# Editing a nanobody against bacterial acyl carrier protein

The starting design is a nanobody of 118 residues that sits across a largely helical, acidic face of a bacterial acyl carrier protein. All structures and outcomes here are computed predictions, and experiments might show something different.

Target: MERKEIEEKVRNFLIEDLEIEEENIAPEAKLKDDLGIDSLDFVDIVVIVEKNFGFKIKPEEMQGIVTLSQFCDYIESKIG

Starting design: EVQLVESGGGLVQPGGSLRLSCAASGFDFDLHAMSWVRQAPGKGLEWIGRIRIVGRTRYNPSLKSLVTISRDNSKNTLYLQMNSLRAEDTATYYCARSAGRRLRFAYWGQGTTVTVSS

Modelled complex:
């Protein structure tokens, strides 16, 4: 799966499920501080990542993932 | 093809209760947030609420005490429970696949009509 497809799938569920404003979505946007993603939203993220990308997020692997670009990097590394 | 088919509408007396169902097909139901909307005769669309893929709900503040949205992903079915119905709740009720905030929808059903009358 190409990086562009990963980014599009992530963008879509941020908008469609988490109701994040399209204008706030950028590679440098901080998931918590800029996009407002909290621990309850993360439950949705775990489910959608498993269904779209075929792996379960491991909490210890999320350390140091702050921005949307870093999150996509993480996904790419897990499926690539 | 995407299909959303609402059912359970009909005539109900004021103060009554009704449960609407929405059967979904043609897409991965458990991967999409779903919404209920309604349209009273001669009025615009009114968002009722939505349910996320993991079942967390959000409601129109003016309706939240009267409605409950649930989903059964194993049956590809969305539900709307309505209680304490009033004449002003007379409307066509639509289920929709959410595309974002409130009235942003990718797909709609044909609707089911609820009439609240003495």
């Amino acid at each position: 799966m190409e990086r562009k497809e990963i980014e599009e799938k992530v963008r879509n569920f941020l908008i469609e499920d988490l109701e994040i404003e399209e204008e706030n979505i950028a590679p440098e946007a901080k998931l918590k501080d800029d996009l407002g993603i909290d621990s309850l939203d993360f439950v949705d993220i775990v489910v959608i990542v498993e269904k779209n990308f075929g792996f379960k997020i491991k909490p210890e692997e999320m350390q140091g993932i702050v921005t949307l670009s870093q999150f996509c990097d993480y996904i790419e590394s897990k499926i690539g | 093809e995407v299909q959303l088919v609402e059912s359970g509408g009909g005539l109900v007396q004021p103060g009554g209760s009704l449960r609407l169902s929405c059967a979904a097909s043609g897409f991965d139901f458990d991967l999409h947030a779903m919404s209920w909307v309604r349209q009273a005769p001669g009025k615009g669309l009114e968002w009722i609420g939505r349910i996320r893929i993991v079942g967390r709900t959000r409601y129109n503040p003016s309706l939240k005490s009267l409605v409950t949205i649930s989903r059964d992903n194993s049956k590809n079915t969305l539900y709307l429970q309505m209680n304490s119905l009033r004449a002003e709740d007379t409307a066509t009720y639509y289920c929709a696949r959410s595309a974002g905030r409130r009235l942003r929808f990718a797909y709609w059903g044909q609707g089911t009509t609820v009439t609240v009358s003495s």

Numbering runs sequentially along each chain, without an antibody scheme. The binder's CDR2 supplies much of the interface: I53 and V54 lie against the target helix bearing V43, D44, V47 and I48, while R50 and R58 pair with target E19, and R52 and R56 with target D41. In CDR1, D30 and L31 meet target K51. In CDR3, R101 and R104 form salt bridges with target E21 and E22, respectively.

Each step edits the working design, meaning the best binder so far.

## Step 1: I53R

Binder I53 rests against target D17, D44, V47 and I48, and its backbone hydrogen-bonds to D17. With arginine here, the design ranks far lower, and isoleucine stays. The variant has no reliable pose. A charged group probably suits the valine and isoleucine of this patch poorly, despite the acids nearby.

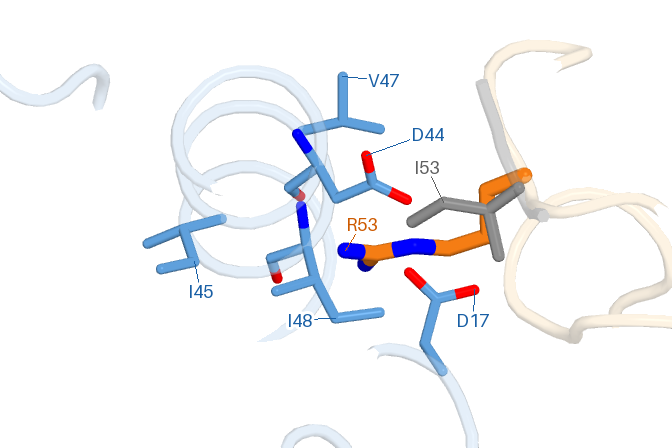
I53R laid onto the earlier design's pose, with the old side chain gray, the new one orange, and target D17, D44, I45, V47 and I48 blue. The close-ups each come from a single predicted structure, whose polar contacts are dashed; only those that persist from model to model count as bonds in the text.

## Step 2: R52T

Binder R52 forms a salt bridge with target D41, hydrogen-bonds to the backbone of D17, and contacts D17, L18 and D44. Threonine is predicted to weaken binding greatly and is dropped. No dependable complex emerges, but a short, neutral side chain presumably cannot span these partners.

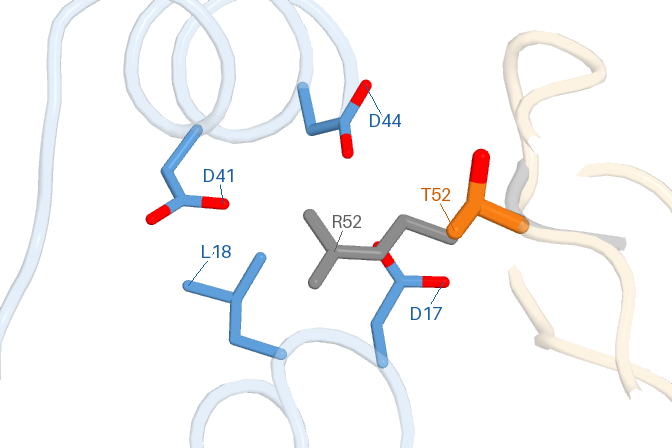
R52T beside target D17, L18, D41 and D44.

## Step 3: V54P

Proline replaces binder V54, which lies on target V43, D44 and V47. The result is a much poorer predicted binder, so valine remains. Its placement is uncertain; proline lacks a backbone NH and restricts the chain, either of which could disturb the fit.

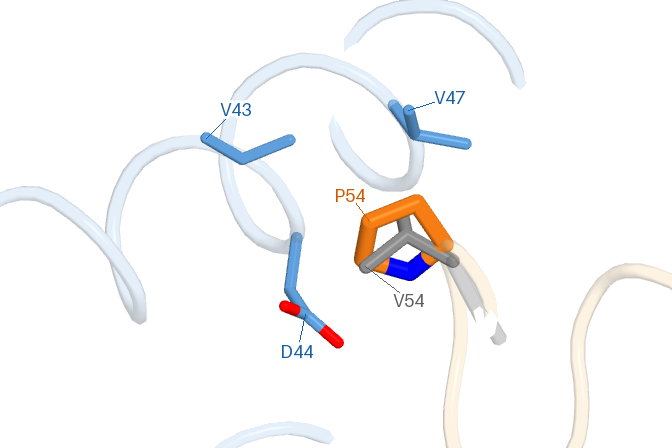
V54P laid onto the earlier design's pose, with target V43, D44 and V47.

## Step 4: L31I

Binder L31, touching target I48 and K51, becomes its isomer isoleucine. The variant ranks lower and is set aside. There is no trustworthy pose to explain this, though branching nearer the backbone may fit the loop less well in its present form.

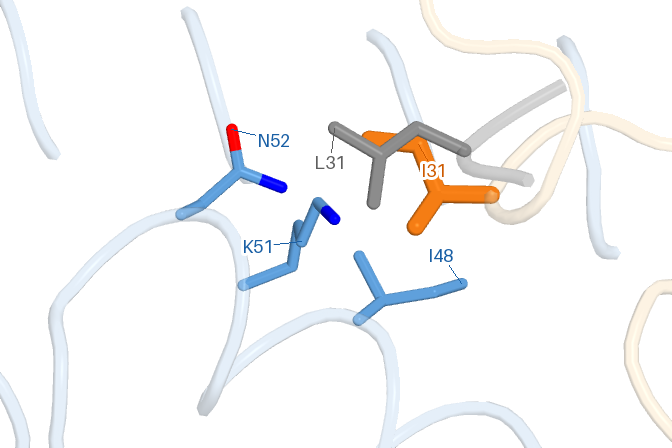
L31I near target I48, K51 and N52.

## Step 5: I53P

Binder I53, with its hydrogen bond to target D17 and its contacts along the helix, now becomes proline. By the model, this design is far less likely to bind, and the starting design stands. No clear pose is found. Losing isoleucine's nonpolar bulk, with nothing to compensate, is a plausible cause.

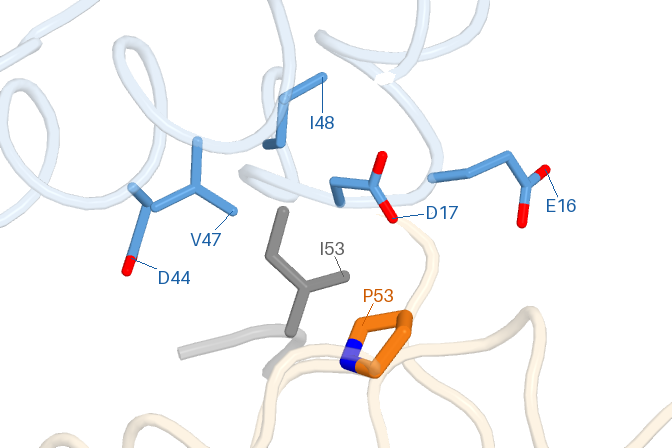
I53P with target E16, D17, D44, V47 and I48.

## Step 6: L31I, H32K and I53P

The previous two edits return together with H32K. Beforehand, binder L31 touches target I48 and K51, I53 lies between target D17 and the helix, and H32 only grazes target E16. The combination is predicted to strengthen binding and becomes the working design.

Binder K32 forms salt bridges with target E16 and D17, I31 keeps leucine's partners, and P53 just brushes target D44. The backbone of binder A33 now bonds to target D17. Binder D28 reaches target K51 and R52 bonds to the backbone of target L18, while R50 loses its bonds to the target backbone. The new anchoring through CDR1 may offset two edits that are unfavorable alone, although H32K is not tested by itself.

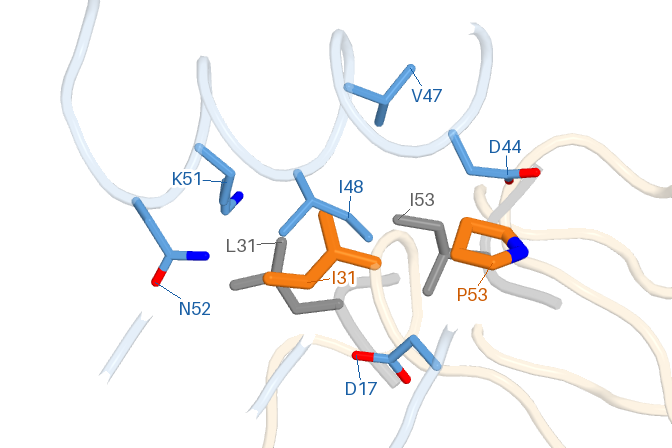
L31I and I53P among target D17, D44, V47, I48, K51 and N52.

## Step 7: S98T

Binder S98, in CDR3, makes only glancing contact with target E16. Threonine leaves the ranking essentially unchanged and is not adopted. It touches E16 just as lightly, so its extra methyl group seems to find little use here, although binder R52 gains a hydrogen bond to the backbone of target D17.

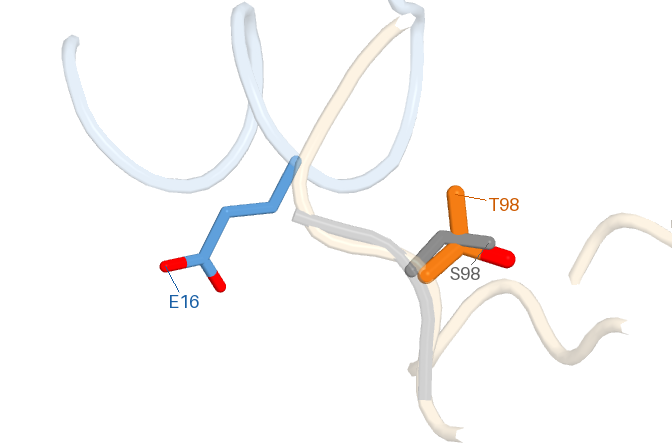
S98T beside target E16.

## Step 8: R101P

Binder R101 lies against target E19 and E21 and pairs with the latter's charge. With proline, the design is predicted to bind more tightly, and the edit is carried forward.

P101 contacts target E19, I20 and E21, while binder R102 takes over the salt bridge to E21. Binder I31 also reaches target V47. The ring probably supplies a compact surface for this target loop while its neighbor preserves the charge pairing.

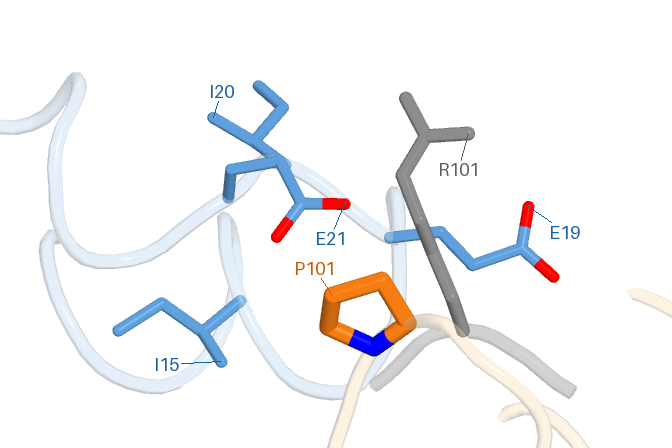
R101P with target I15, E19, I20 and E21.

## Step 9: S98T

Binder S98, still skimming target E16, again becomes threonine. This time the design ranks higher, and T98 is kept. It now rests on target E19, against which binder R50 no longer packs. Since the background differs from step 7 only by P101, the proline may position CDR3 so that the methyl group becomes useful.

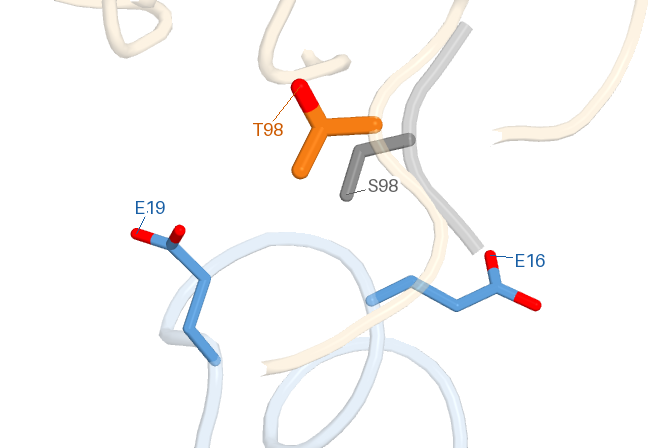
S98T near target E16 and E19.

## Step 10: I31F, T98R and P101N

Three packing residues change: binder I31 on target V47, I48 and K51, T98 on target E19, and P101 on target E19 through E21. Predicted binding weakens sharply, and none of the edits is retained. The complex cannot be placed with confidence. Crowding at 31 or 98, or loss of the proline ring, could each contribute.

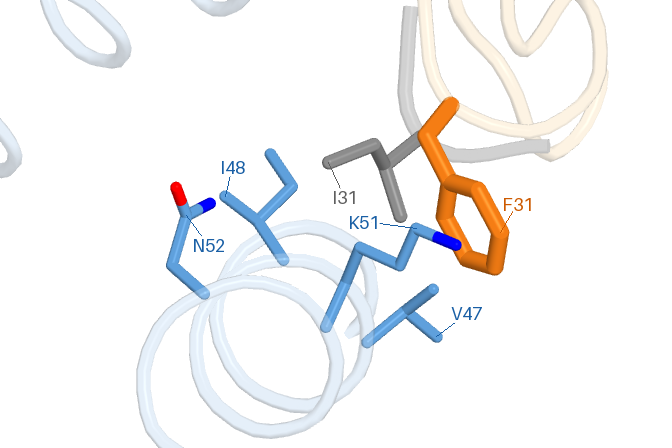
I31F beside target V47, I48, K51 and N52.

## Step 11: P53R

Binder P53 has only faint contact with target D44 and I48. Arginine makes a far poorer predicted binder, so proline stays. R53 lies against target V47 without finding a salt bridge. Binder D28 gains one with target K51, but A33 loses its hold on target D17. As in step 1, a long, charged side chain appears ill suited to this site.

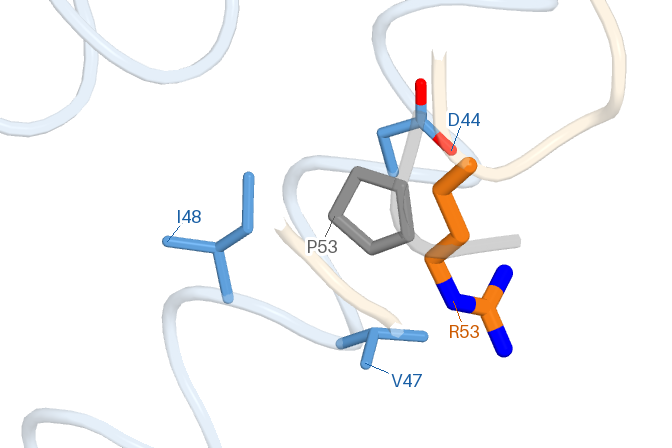
P53R with target D44, V47 and I48.

## Step 12: K32S

Serine replaces binder K32, which bridges target E16 and D17. The model finds the variant much less likely to bind, and lysine is retained. No settled pose results. Serine has neither the charge nor the reach to pair with those acids, which supports an important role for lysine in step 6.

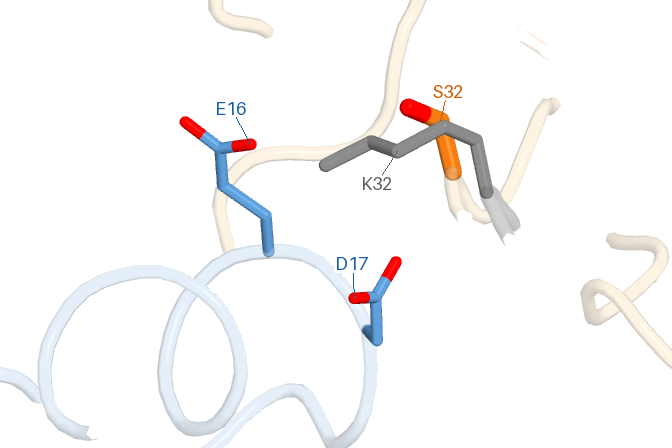
K32S next to target E16 and D17.

## Step 13: T98K

Binder T98, resting on target E19, becomes lysine. The design ranks far lower and is discarded. K98 contacts target E16 without a salt bridge, and the backbone of binder G100 bonds to that same acid. However, binder P101 leaves target E19 and I20, and V54 leaves target V47. The longer side chain seems to shift CDR3 out of its close fit.

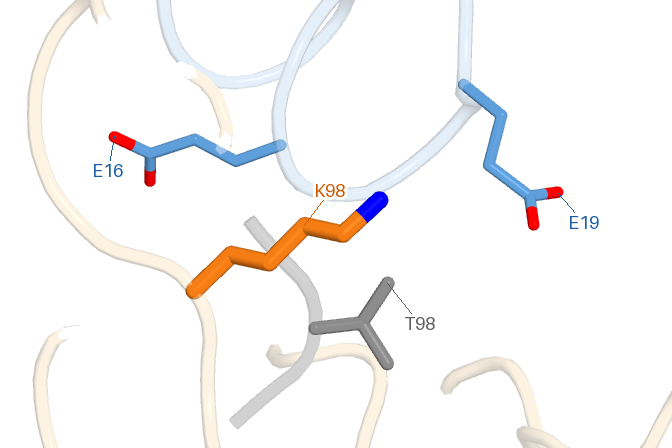
T98K with target E16 and E19.

## Step 14: L103G

Binder L103 has no consistent contact with the target. Glycine here gives a better predicted binder and joins the working design. G103 makes no steady contact either, but binder R97 gains a salt bridge with target E16, and R50 packs against target E19 again. The effect is probably indirect, with less bulk or more backbone freedom letting CDR3 settle.

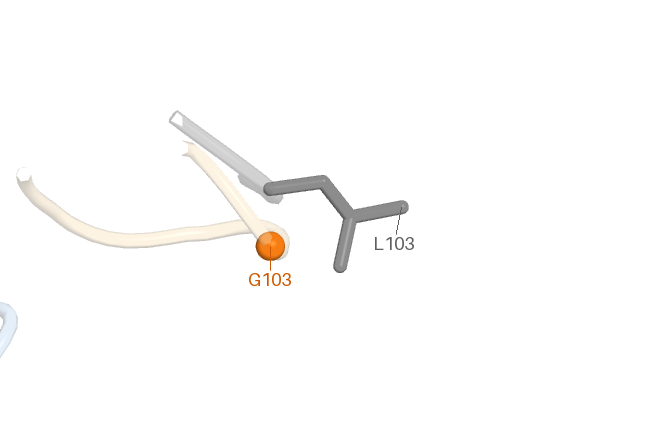
L103G, with no target residue close enough to be drawn.

## Step 15: A33I

Binder A33 sits against target D17 and hydrogen-bonds to it through its own backbone. With isoleucine, the design is predicted to bind far more weakly, so alanine remains. The pose is unresolved, but a bulky, branched side chain may prevent the close approach that this bond requires.

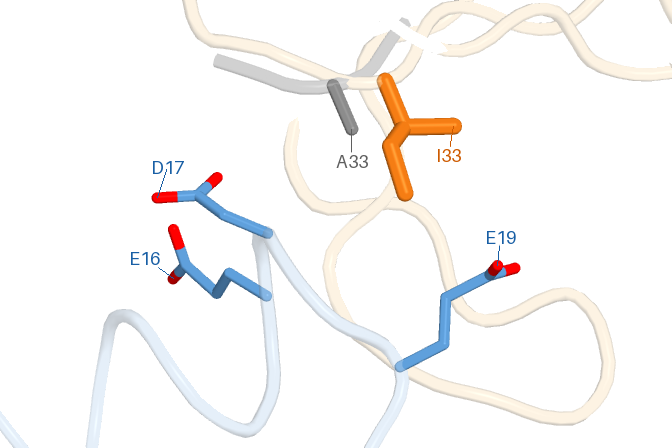
A33I near target E16, D17 and E19.

## Step 16: A99R

Arginine replaces binder A99, which lightly brushes target I15 and E16. The variant ranks much lower and is not kept.

R99 nevertheless contacts target I15 and forms a salt bridge with E16. Binder G100 bonds to the backbone of target I15, and R104 pairs with target E21. In exchange, binder V54 loses packing against target D44, and P101 against target I20. These contacts do not readily explain so large a fall.

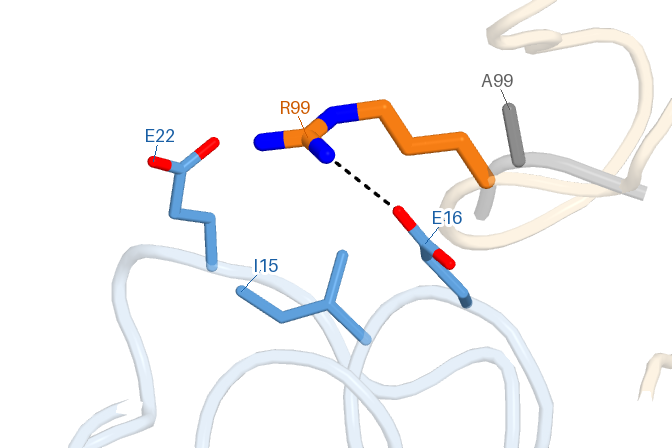
A99R beside target I15, E16 and E22.

## Step 17: R50H, V54H and T98N

Binder R50 forms a salt bridge with target E19, T98 rests on that same residue, and V54 covers target V43, D44 and V47. Together the edits are predicted to weaken binding markedly, leaving the working design as it is.

Binder H50 hydrogen-bonds to target E19, H54 adds a hydrogen bond to target D44, and N98 scarcely reaches target E16 and E19. Binder R52 loosens its hold on target D17 and D44, and R97 loses its bridge to target E16. The new hydrogen bonds may not repay the lost charge pairs and packing, but no single edit can be blamed.

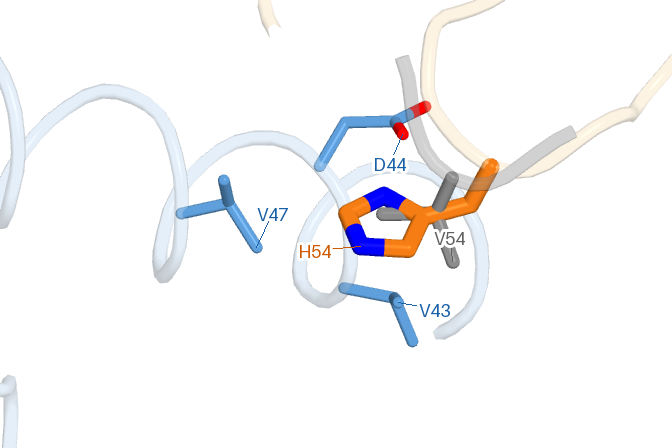
V54H with target V43, D44 and V47.

## Step 18: R52Y, A99K and R102N

Binder R52 bonds to the backbone of target D17 and L18 and pairs with E19 and D41. Binder A99 grazes target I15 and E16, and R102 pairs with target E21. The edited design is far less likely to bind, by the model, and is dropped. It has no reliable pose. Removing two arginines that engage acids is a likely cause, though the three effects cannot be separated.

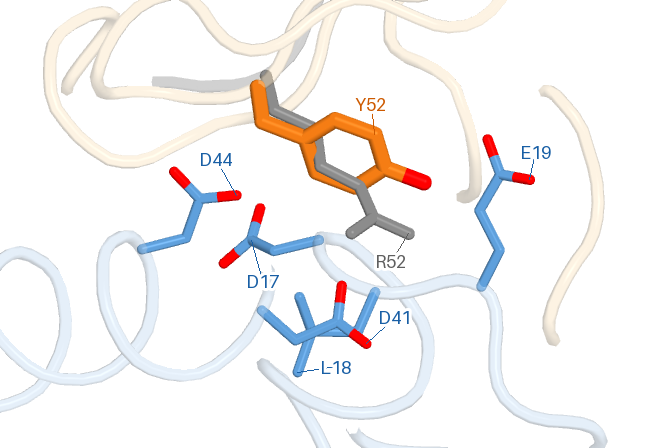
R52Y among target D17, L18, E19, D41 and D44.

## The resulting design and what the target favors

The best design is that of step 14, carrying L31I, H32K, I53P, S98T, R101P and L103G. It ranks far higher than the start, and its interface is confidently predicted.

Final design: EVQLVESGGGLVQPGGSLRLSCAASGFDFDIKAMSWVRQAPGKGLEWIGRIRPVGRTRYNPSLKSLVTISRDNSKNTLYLQMNSLRAEDTATYYCARTAGPRGRFAYWGQGTTVTVSS

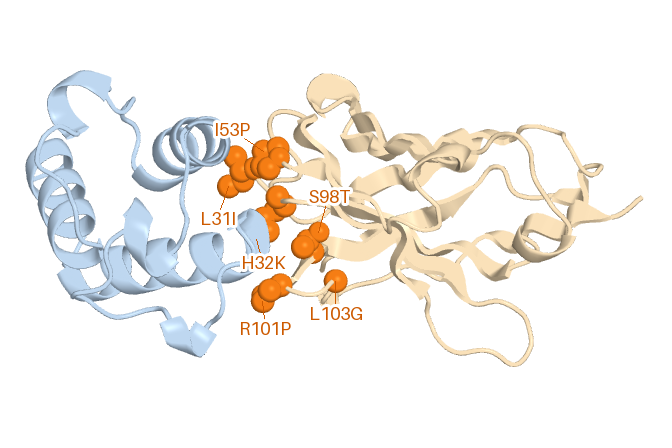
The whole final complex, with the target pale blue, the binder pale orange, and side chains that differ from the start as orange spheres.

The predictions favor positive side chains placed where they meet particular target acids: binder K32 with E16 and D17, R97 with E16, R50 with E19, R52 with E19 and D41, R56 with D41, and R102 with E21. Single edits give the clearest support for K32 and R52.

Between these charges, they favor compact packing. Binder I31 and V54 cover the target helix around V47, while T98 and P101 fit the target loop from E19 to E21. A small residue suits binder position 33, close against target D17, and glycine at 103 appears to help indirectly. I31 and P53 are favored only in the combination that includes K32.

The predictions argue against adding positive charge merely because the target is acidic: arginine at binder position 53 or 99 and lysine at 98 all rank far lower. They also disfavor bulk at 33, proline at 54, and short, neutral replacements for K32 or R52.